Interviewer: The target is bacterial holo-[acyl-carrier-protein] synthase.

Target sequence: MIRTGTDIVEVNRVRKIIKSYGNKFLSKIFTKAEIVYCNSQRDPAVHFAGKFSAKESIKKALSKEFRISSLKFNKLSILNDDNGRPYLDTNLFPISNLDISISHTKTHAISVAILSNA

Starting minibinder: MKKIKKADVLAGLSDDAEKLKNIENKDKNKLIVIDTGEEIEVYDSDDDGDIPLLRVKYKGKDKLLVAKVE

Backbone model:
Amino acid sequence: MIRTGTDIVEVNRVRKIIKSYGNKFLSKIFTKAEIVYCNSQRDPAVHFAGKFSAKESIKKALSKEFRISSLKFNKLSILNDDNGRPYLDTNLFPISNLDISISHTKTHAISVAILSNA
Amino acid sequence: MKKIKKADVLAGLSDDAEKLKNIENKDKNKLIVIDTGEEIEVYDSDDDGDIPLLRVKYKGKDKLLVAKVE
């Protein structure tokens, strides 16, 4: 059984919310590792939007059919490898067979999450 | 649900974003758009900390709101 989630996020909406709410918003959605990574990038809002989009996609792939009703976004951590490729930190959220991909432009981030039955 | 002062749309279609900035509580699981009286159904919330996240249905469409409490 394969379950999927996909999501698209407007970067400017994320940028404006970060400007309005600051670290109170960031710490609600992201881990410290994610915040450090995104703030190290040329346009942090693009990368925050990408990671947020991925978390929405993960939630959709896990859906209420698997009883993930209270999943908190800062309990998911989307890390990056040496090539910049995103992956879910399975030490923080132990799950096998969940893969993600993120892409973006200046204005939008899109992601996919794929949960495959092991 | 905490008493909501205003909200911003984080996810969902942006057509209604301005309407959703001016809302208030109606009851346990409902908000109301002040200017129009339209109802917003809250079906999931994360009330931890000062900034609740609310998953709502408005005009049949799902949105995620970042809310500011009173």

All structures here are computed, and each effect reflects a model's assessment of the interface rather than a measurement.

What happens with the binder swaps D44L, D46Q and D48E?

Designer: Asp44 grazes the target's Lys59 and Ser69. Asp46 forms salt bridges with target Lys28 and Lys72, and Asp48 with Lys72. The variant brings a large predicted loss, with no reliable placement on the target. Disrupted charge pairing is plausible, but the three swaps share the result.

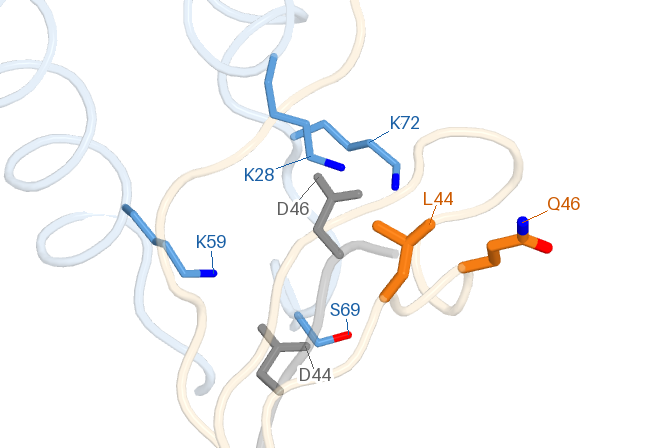
D46Q and D44L overlaid on the baseline pose near target Lys28, Lys59, Ser69 and Lys72, with old side chains gray, new ones orange and target residues blue. Dashes in these pictures mark polar contacts in a single prediction; a bond that most other predictions lack is treated as absent in the text.

Interviewer: And D46Q alone?

Designer: Besides its salt bridges, Asp46 in the binder's fourth strand packs against both lysines and makes a backbone hydrogen bond with target Lys28. Computed binding falls sharply, and the pose becomes uncertain. Glutamine is longer and neutral, so this site probably needs a compact negative charge.

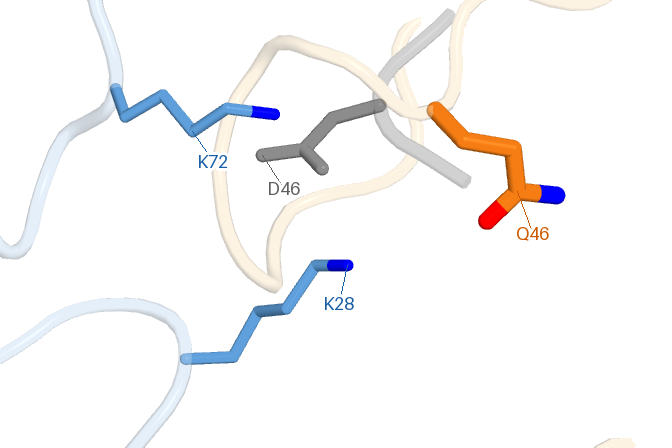
D46Q overlaid on the baseline pose, with target Lys28 and Lys72.

Interviewer: What about L10F, G12D and S14F?

Designer: Leu10, in the binder's first strand, rests against target Ile17, Phe25 and Phe52. In the following loop, Gly12 and Ser14 hydrogen-bond to target Arg13. The predicted loss is large, leaving no dependable pose. Crowding or a distorted loop could explain it.

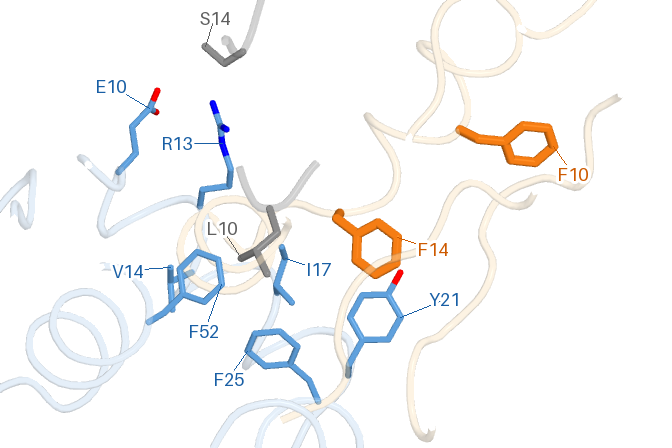
L10F and S14F overlaid on the baseline pose, with target residues including Arg13, Ile17, Phe25 and Phe52.

Interviewer: How do K6Q, L20I and Y43W fare?

Designer: Binder Lys6, Leu20 and Tyr43 have no consistent target contacts. Computed binding goes up, and this variant becomes the baseline. The new residues make no steady contacts either. Elsewhere, binder Leu53 and Leu64 reach target Phe73 and binder Glu18 pairs with target Lys16, while Ser14 loses its hydrogen bond. The benefit seems indirect, and no single swap can claim it.

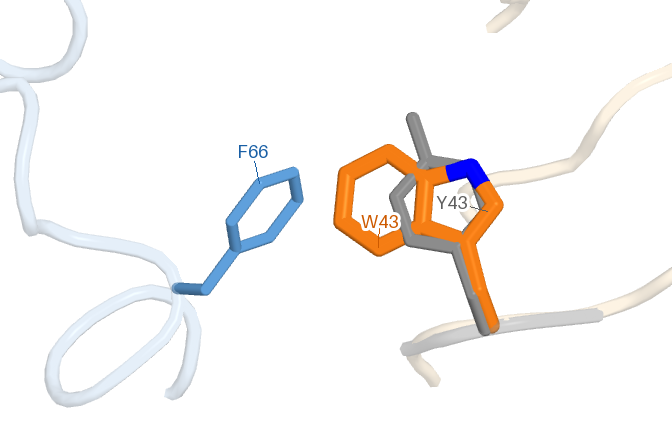
Y43W beside target Phe66.

Interviewer: What does L53G do?

Designer: Leu53, in the binder's fifth strand, lies against target Lys28, Ile29 and Phe73. There is a large predicted loss, and the model cannot settle on a pose. Glycine likely leaves a hydrophobic gap and may loosen the strand.

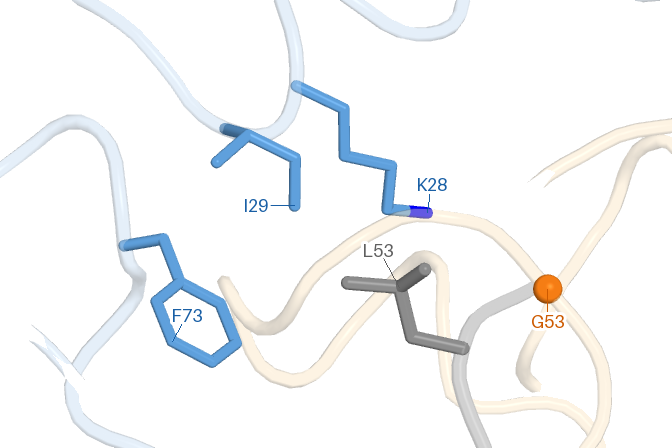
L53G overlaid on the baseline pose, with target Lys28, Ile29 and Phe73.

Interviewer: And A17N?

Designer: Ala17, in the binder's helix, just brushes target Arg13. Computed binding is essentially unchanged, so the baseline stays. Asn17 makes a backbone hydrogen bond with Arg13, which apparently adds little at this margin of the interface.

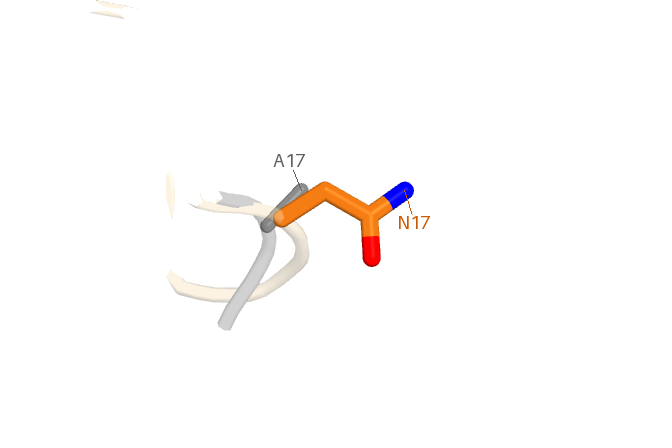
A17N, with no target residue near enough to draw.

Interviewer: What comes of L64A?

Designer: Leu64, in the binder's sixth strand, contacts target Phe52 and Phe73. Computed binding drops steeply, with no trustworthy pose. Alanine is probably too short to cover those aromatic rings.

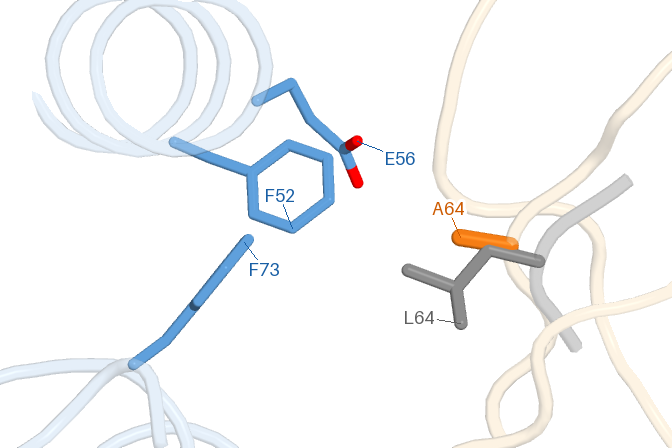
L64A with target Phe52, Glu56 and Phe73.

Interviewer: Suppose we combine L10I and L13S?

Designer: Binder Leu10 sits against target Ile17, Phe25 and Phe52, while Leu13 only skims target Ile8. A large predicted loss follows, and the placement is unreliable. Isoleucine branches closer to the backbone and might fit poorly, but this variant cannot separate the swaps.

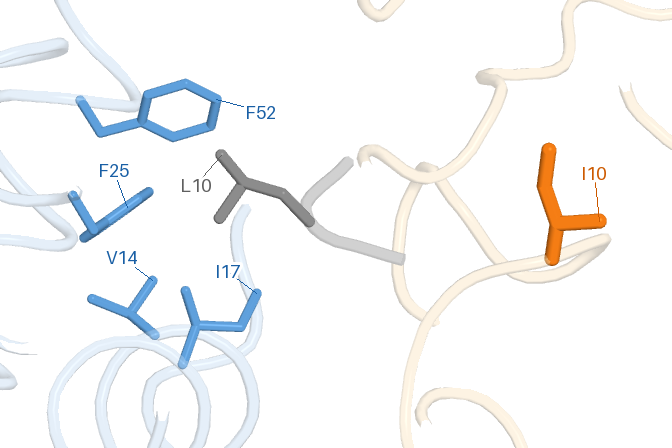
L10I overlaid on the baseline pose, with target Val14, Ile17, Phe25 and Phe52.

Interviewer: How about I51E?

Designer: Ile51, in a binder loop, packs against target Tyr21 and Lys24 and makes a backbone hydrogen bond with Lys28. Computed binding goes far down, and no convincing pose emerges. Despite the nearby lysines, this spot seems to need a nonpolar surface against the tyrosine ring and the lysine's carbon chain.

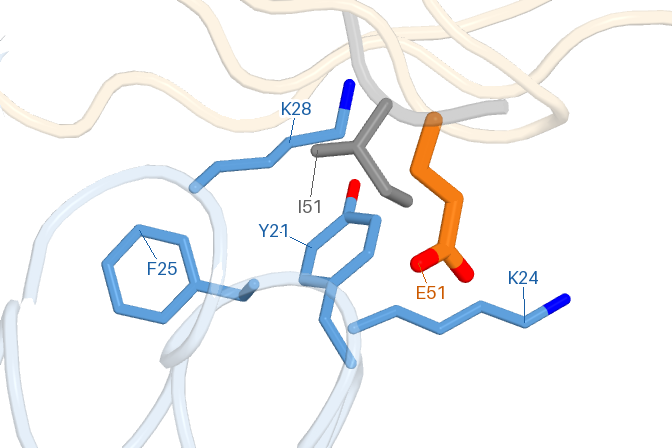
I51E with target Tyr21, Lys24, Phe25 and Lys28.

Interviewer: What happens with W43L?

Designer: Trp43, in the binder's fourth strand, has no lasting target contact. The swap gives a predicted gain and is carried forward. Leu43 makes a backbone hydrogen bond with target Arg67, and binder Val9 gains one with target Arg13. The smaller side chain may let the strand settle nearer the target's loop.

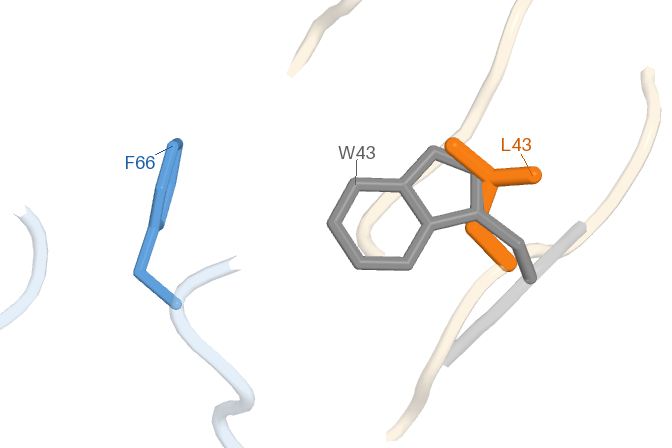
W43L beside target Phe66.

Interviewer: And L13S by itself?

Designer: In this baseline, binder Leu13 has a backbone hydrogen bond with target Arg13. Computed binding rises, so the swap is kept. Ser13 hardly touches the arginine, whose backbone hydrogen bonds to the binder shift from Val9, Leu13 and Ala17 to Leu10 and Gly12. A small polar residue may let the loop sit better. That casts suspicion on L10I in the earlier pair, though the baseline differed.

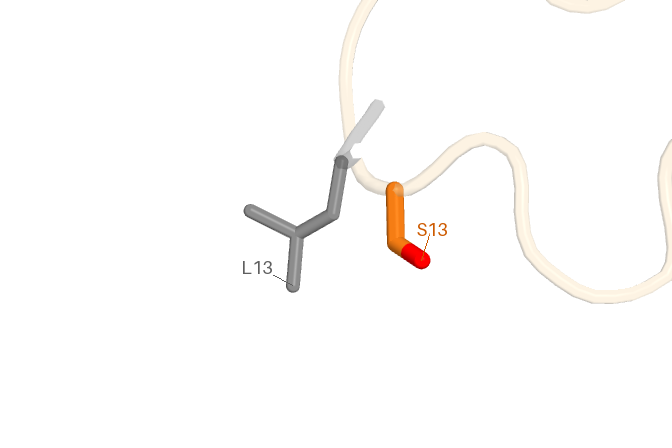
L13S, with no target residue close enough to show.

Interviewer: What do L10I, P52V and D62E do together?

Designer: Binder Leu10 has its three hydrophobic partners and that bond with target Arg13. Pro52 grazes target Lys28, and Asp62 has no steady contact. The result is a predicted loss. Ile10 keeps the packing but loses the hydrogen bond, and neither Val52 nor Glu62 holds a contact. Binder Leu53 also leaves target Phe73, suggesting a subtly poorer fit without singling out a swap.

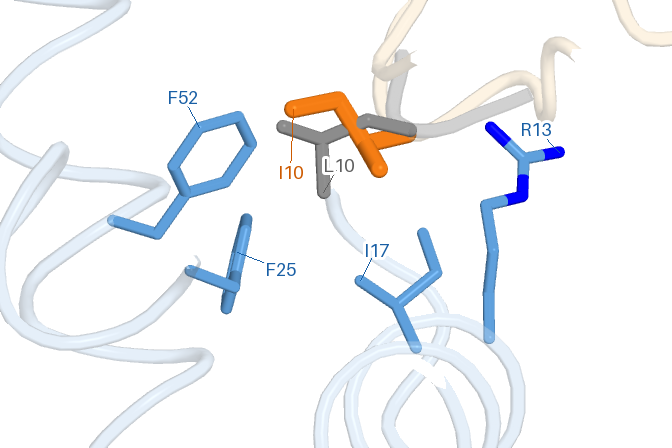
L10I with target Arg13, Ile17, Phe25 and Phe52.

Interviewer: What about D47E with R55E?

Designer: Asp47, in a binder loop, has no regular target partner. Arg55, in the fifth strand, forms a salt bridge with target Glu56, hydrogen-bonds to the Ser70 backbone and packs against Ser70 and Leu71. Computed binding goes up, and both swaps join the baseline. Glu47 brushes target Lys28, and Glu55 packs against target Ile68. Binder Asp44 trades target Leu71 for Arg67 and Ile68. A closer fit to that loop, or more negative charge near a basic surface, may outweigh the lost salt bridge, though neither swap is isolated.

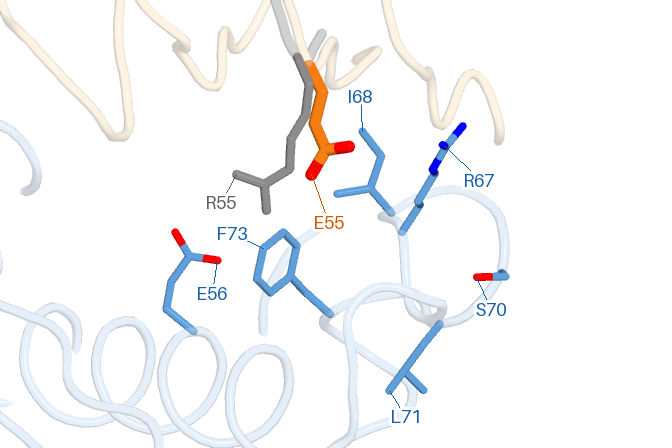
R55E with target residues including Glu56, Arg67, Ile68, Ser70 and Leu71.

Interviewer: How does L10W fare?

Designer: Binder Leu10 still nestles against target Ile17, Phe25 and Phe52. The predicted loss is large, without a credible pose. Tryptophan is probably too bulky, which would also fit the variant containing phenylalanine here.

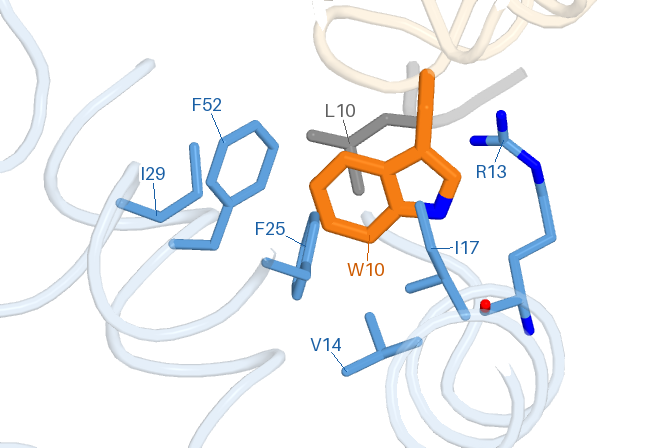
L10W with target residues including Ile17, Phe25, Ile29 and Phe52.

Interviewer: And E47I?

Designer: Binder Glu47 makes only glancing contact with target Lys28. Computed binding goes down sharply, and the pose shifts. Ile47 finds no steady partner, and binder Asp8, Gly12 and Asp44 lose contacts with target Tyr21, Arg13 and Arg67, respectively. A branched, nonpolar residue may reshape this acidic loop and displace its neighbors.

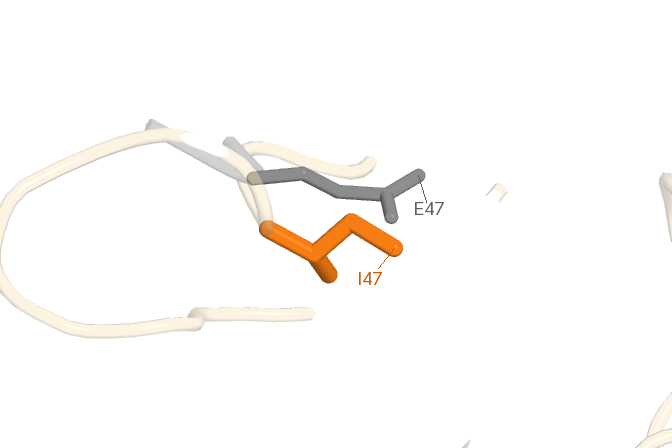
E47I, with the old binder overlaid on the new pose and no target residue close enough to draw.

Interviewer: What follows from D50E and A67F?

Designer: Asp50, in the same binder loop, forms a salt bridge with target Lys24. Ala67, in the sixth strand, skims target Tyr21. Together the swaps cause a large predicted loss. Both new residues retain those contacts, but binder Asp44 lets go of target Arg67 and Ile68. The local contacts don't explain the result.

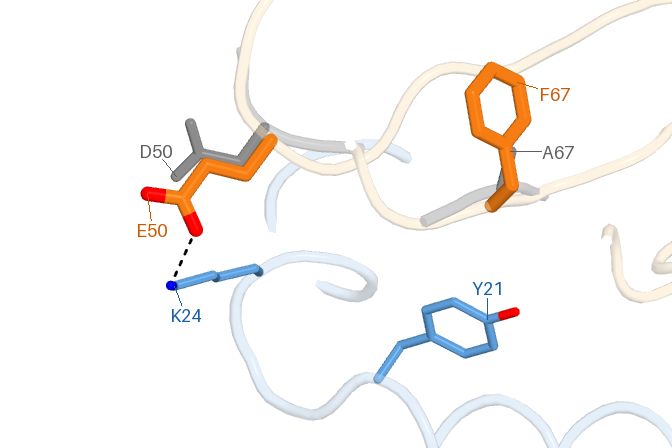
D50E and A67F with target Tyr21 and Lys24.

Interviewer: And A67K?

Designer: Binder Ala67 has only that light touch on target Tyr21. Computed binding falls a long way. Lys67 touches the tyrosine just as lightly, so contacts offer no explanation. Both larger residues here appear in losing variants, hinting that the binder's own structure favors something small.

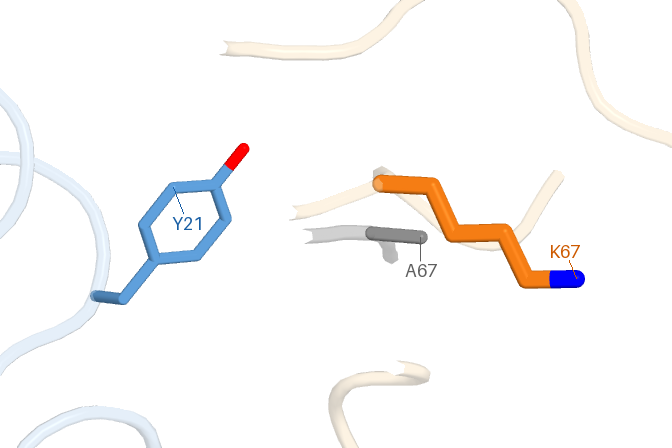
A67K beside target Tyr21.

Interviewer: What does L10I do alone?

Designer: It replaces the binder leucine lying against target Ile17, Phe25 and Phe52. Computed binding goes down. Ile10 makes a backbone hydrogen bond with target Arg13 but loses Phe25. An earlier Ile10 variant keeps Phe25 and also shows a predicted loss, so overall shape probably matters more than that one contact.

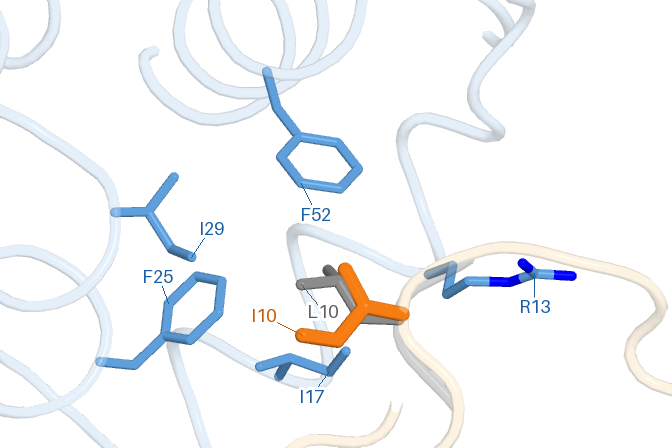
L10I with target Arg13, Ile17, Phe25, Ile29 and Phe52.

Interviewer: How about S45T?

Designer: Ser45, in the binder's fourth strand, lightly touches target Ile68 and Ser69. Computed binding holds about level, and the baseline stands. Thr45 makes the same faint contacts, so its extra methyl group seems to matter little.

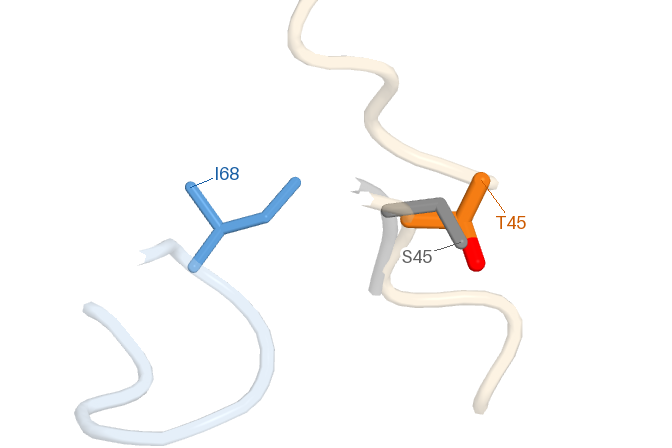
S45T beside target Ile68.

Interviewer: Which design comes out best overall?

Designer: The one carrying K6Q, L13S, L20I, Y43L, D47E and R55E. It shows a large predicted gain over the start, with a confidently modelled interface.

Its sequence is: MKKIKQADVLAGSSDDAEKIKNIENKDKNKLIVIDTGEEIEVLDSDEDGDIPLLEVKYKGKDKLLVAKVE

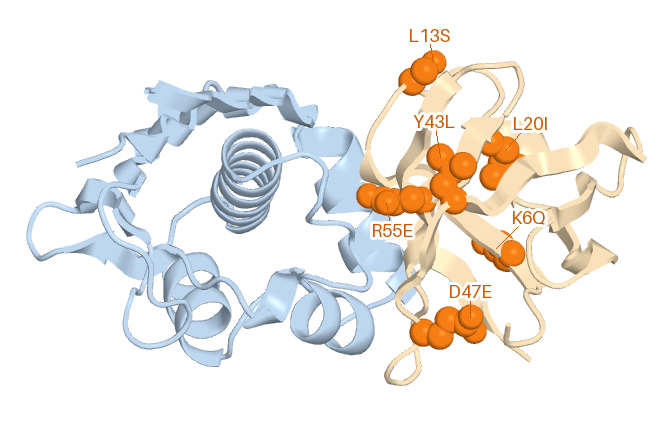
The final complex, with the target pale blue, the binder pale orange and side chains that differ from the start as orange spheres.

Interviewer: So what does this target want from a binder?

Designer: The predictions favor well-fitted nonpolar side chains over the target's Ile17, Tyr21, Phe25, Ile29, Phe52 and Phe73. Binder Leu10, Ile51, Leu53 and Leu64 supply them, alongside Val66, which is never varied. Position 10 prefers leucine to isoleucine or tryptophan.

They also favor acidic residues facing the target's lysines. Binder Asp46 pairs with Lys28 and Lys72, with Asp48 and Asp50 adding salt bridges to Lys72 and Lys24, though only Asp46 is swapped alone. At the edges, binder Ser13 and Leu43 are favored, as is the pair Glu47 and Glu55. In the best model, binder Asp44 engages the target loop from Arg67 to Ser69.

The changes to avoid, by these predictions, are shrinking binder Leu53 or Leu64, putting an acid at 51, neutralizing 46, making 47 hydrophobic and, probably, enlarging 67.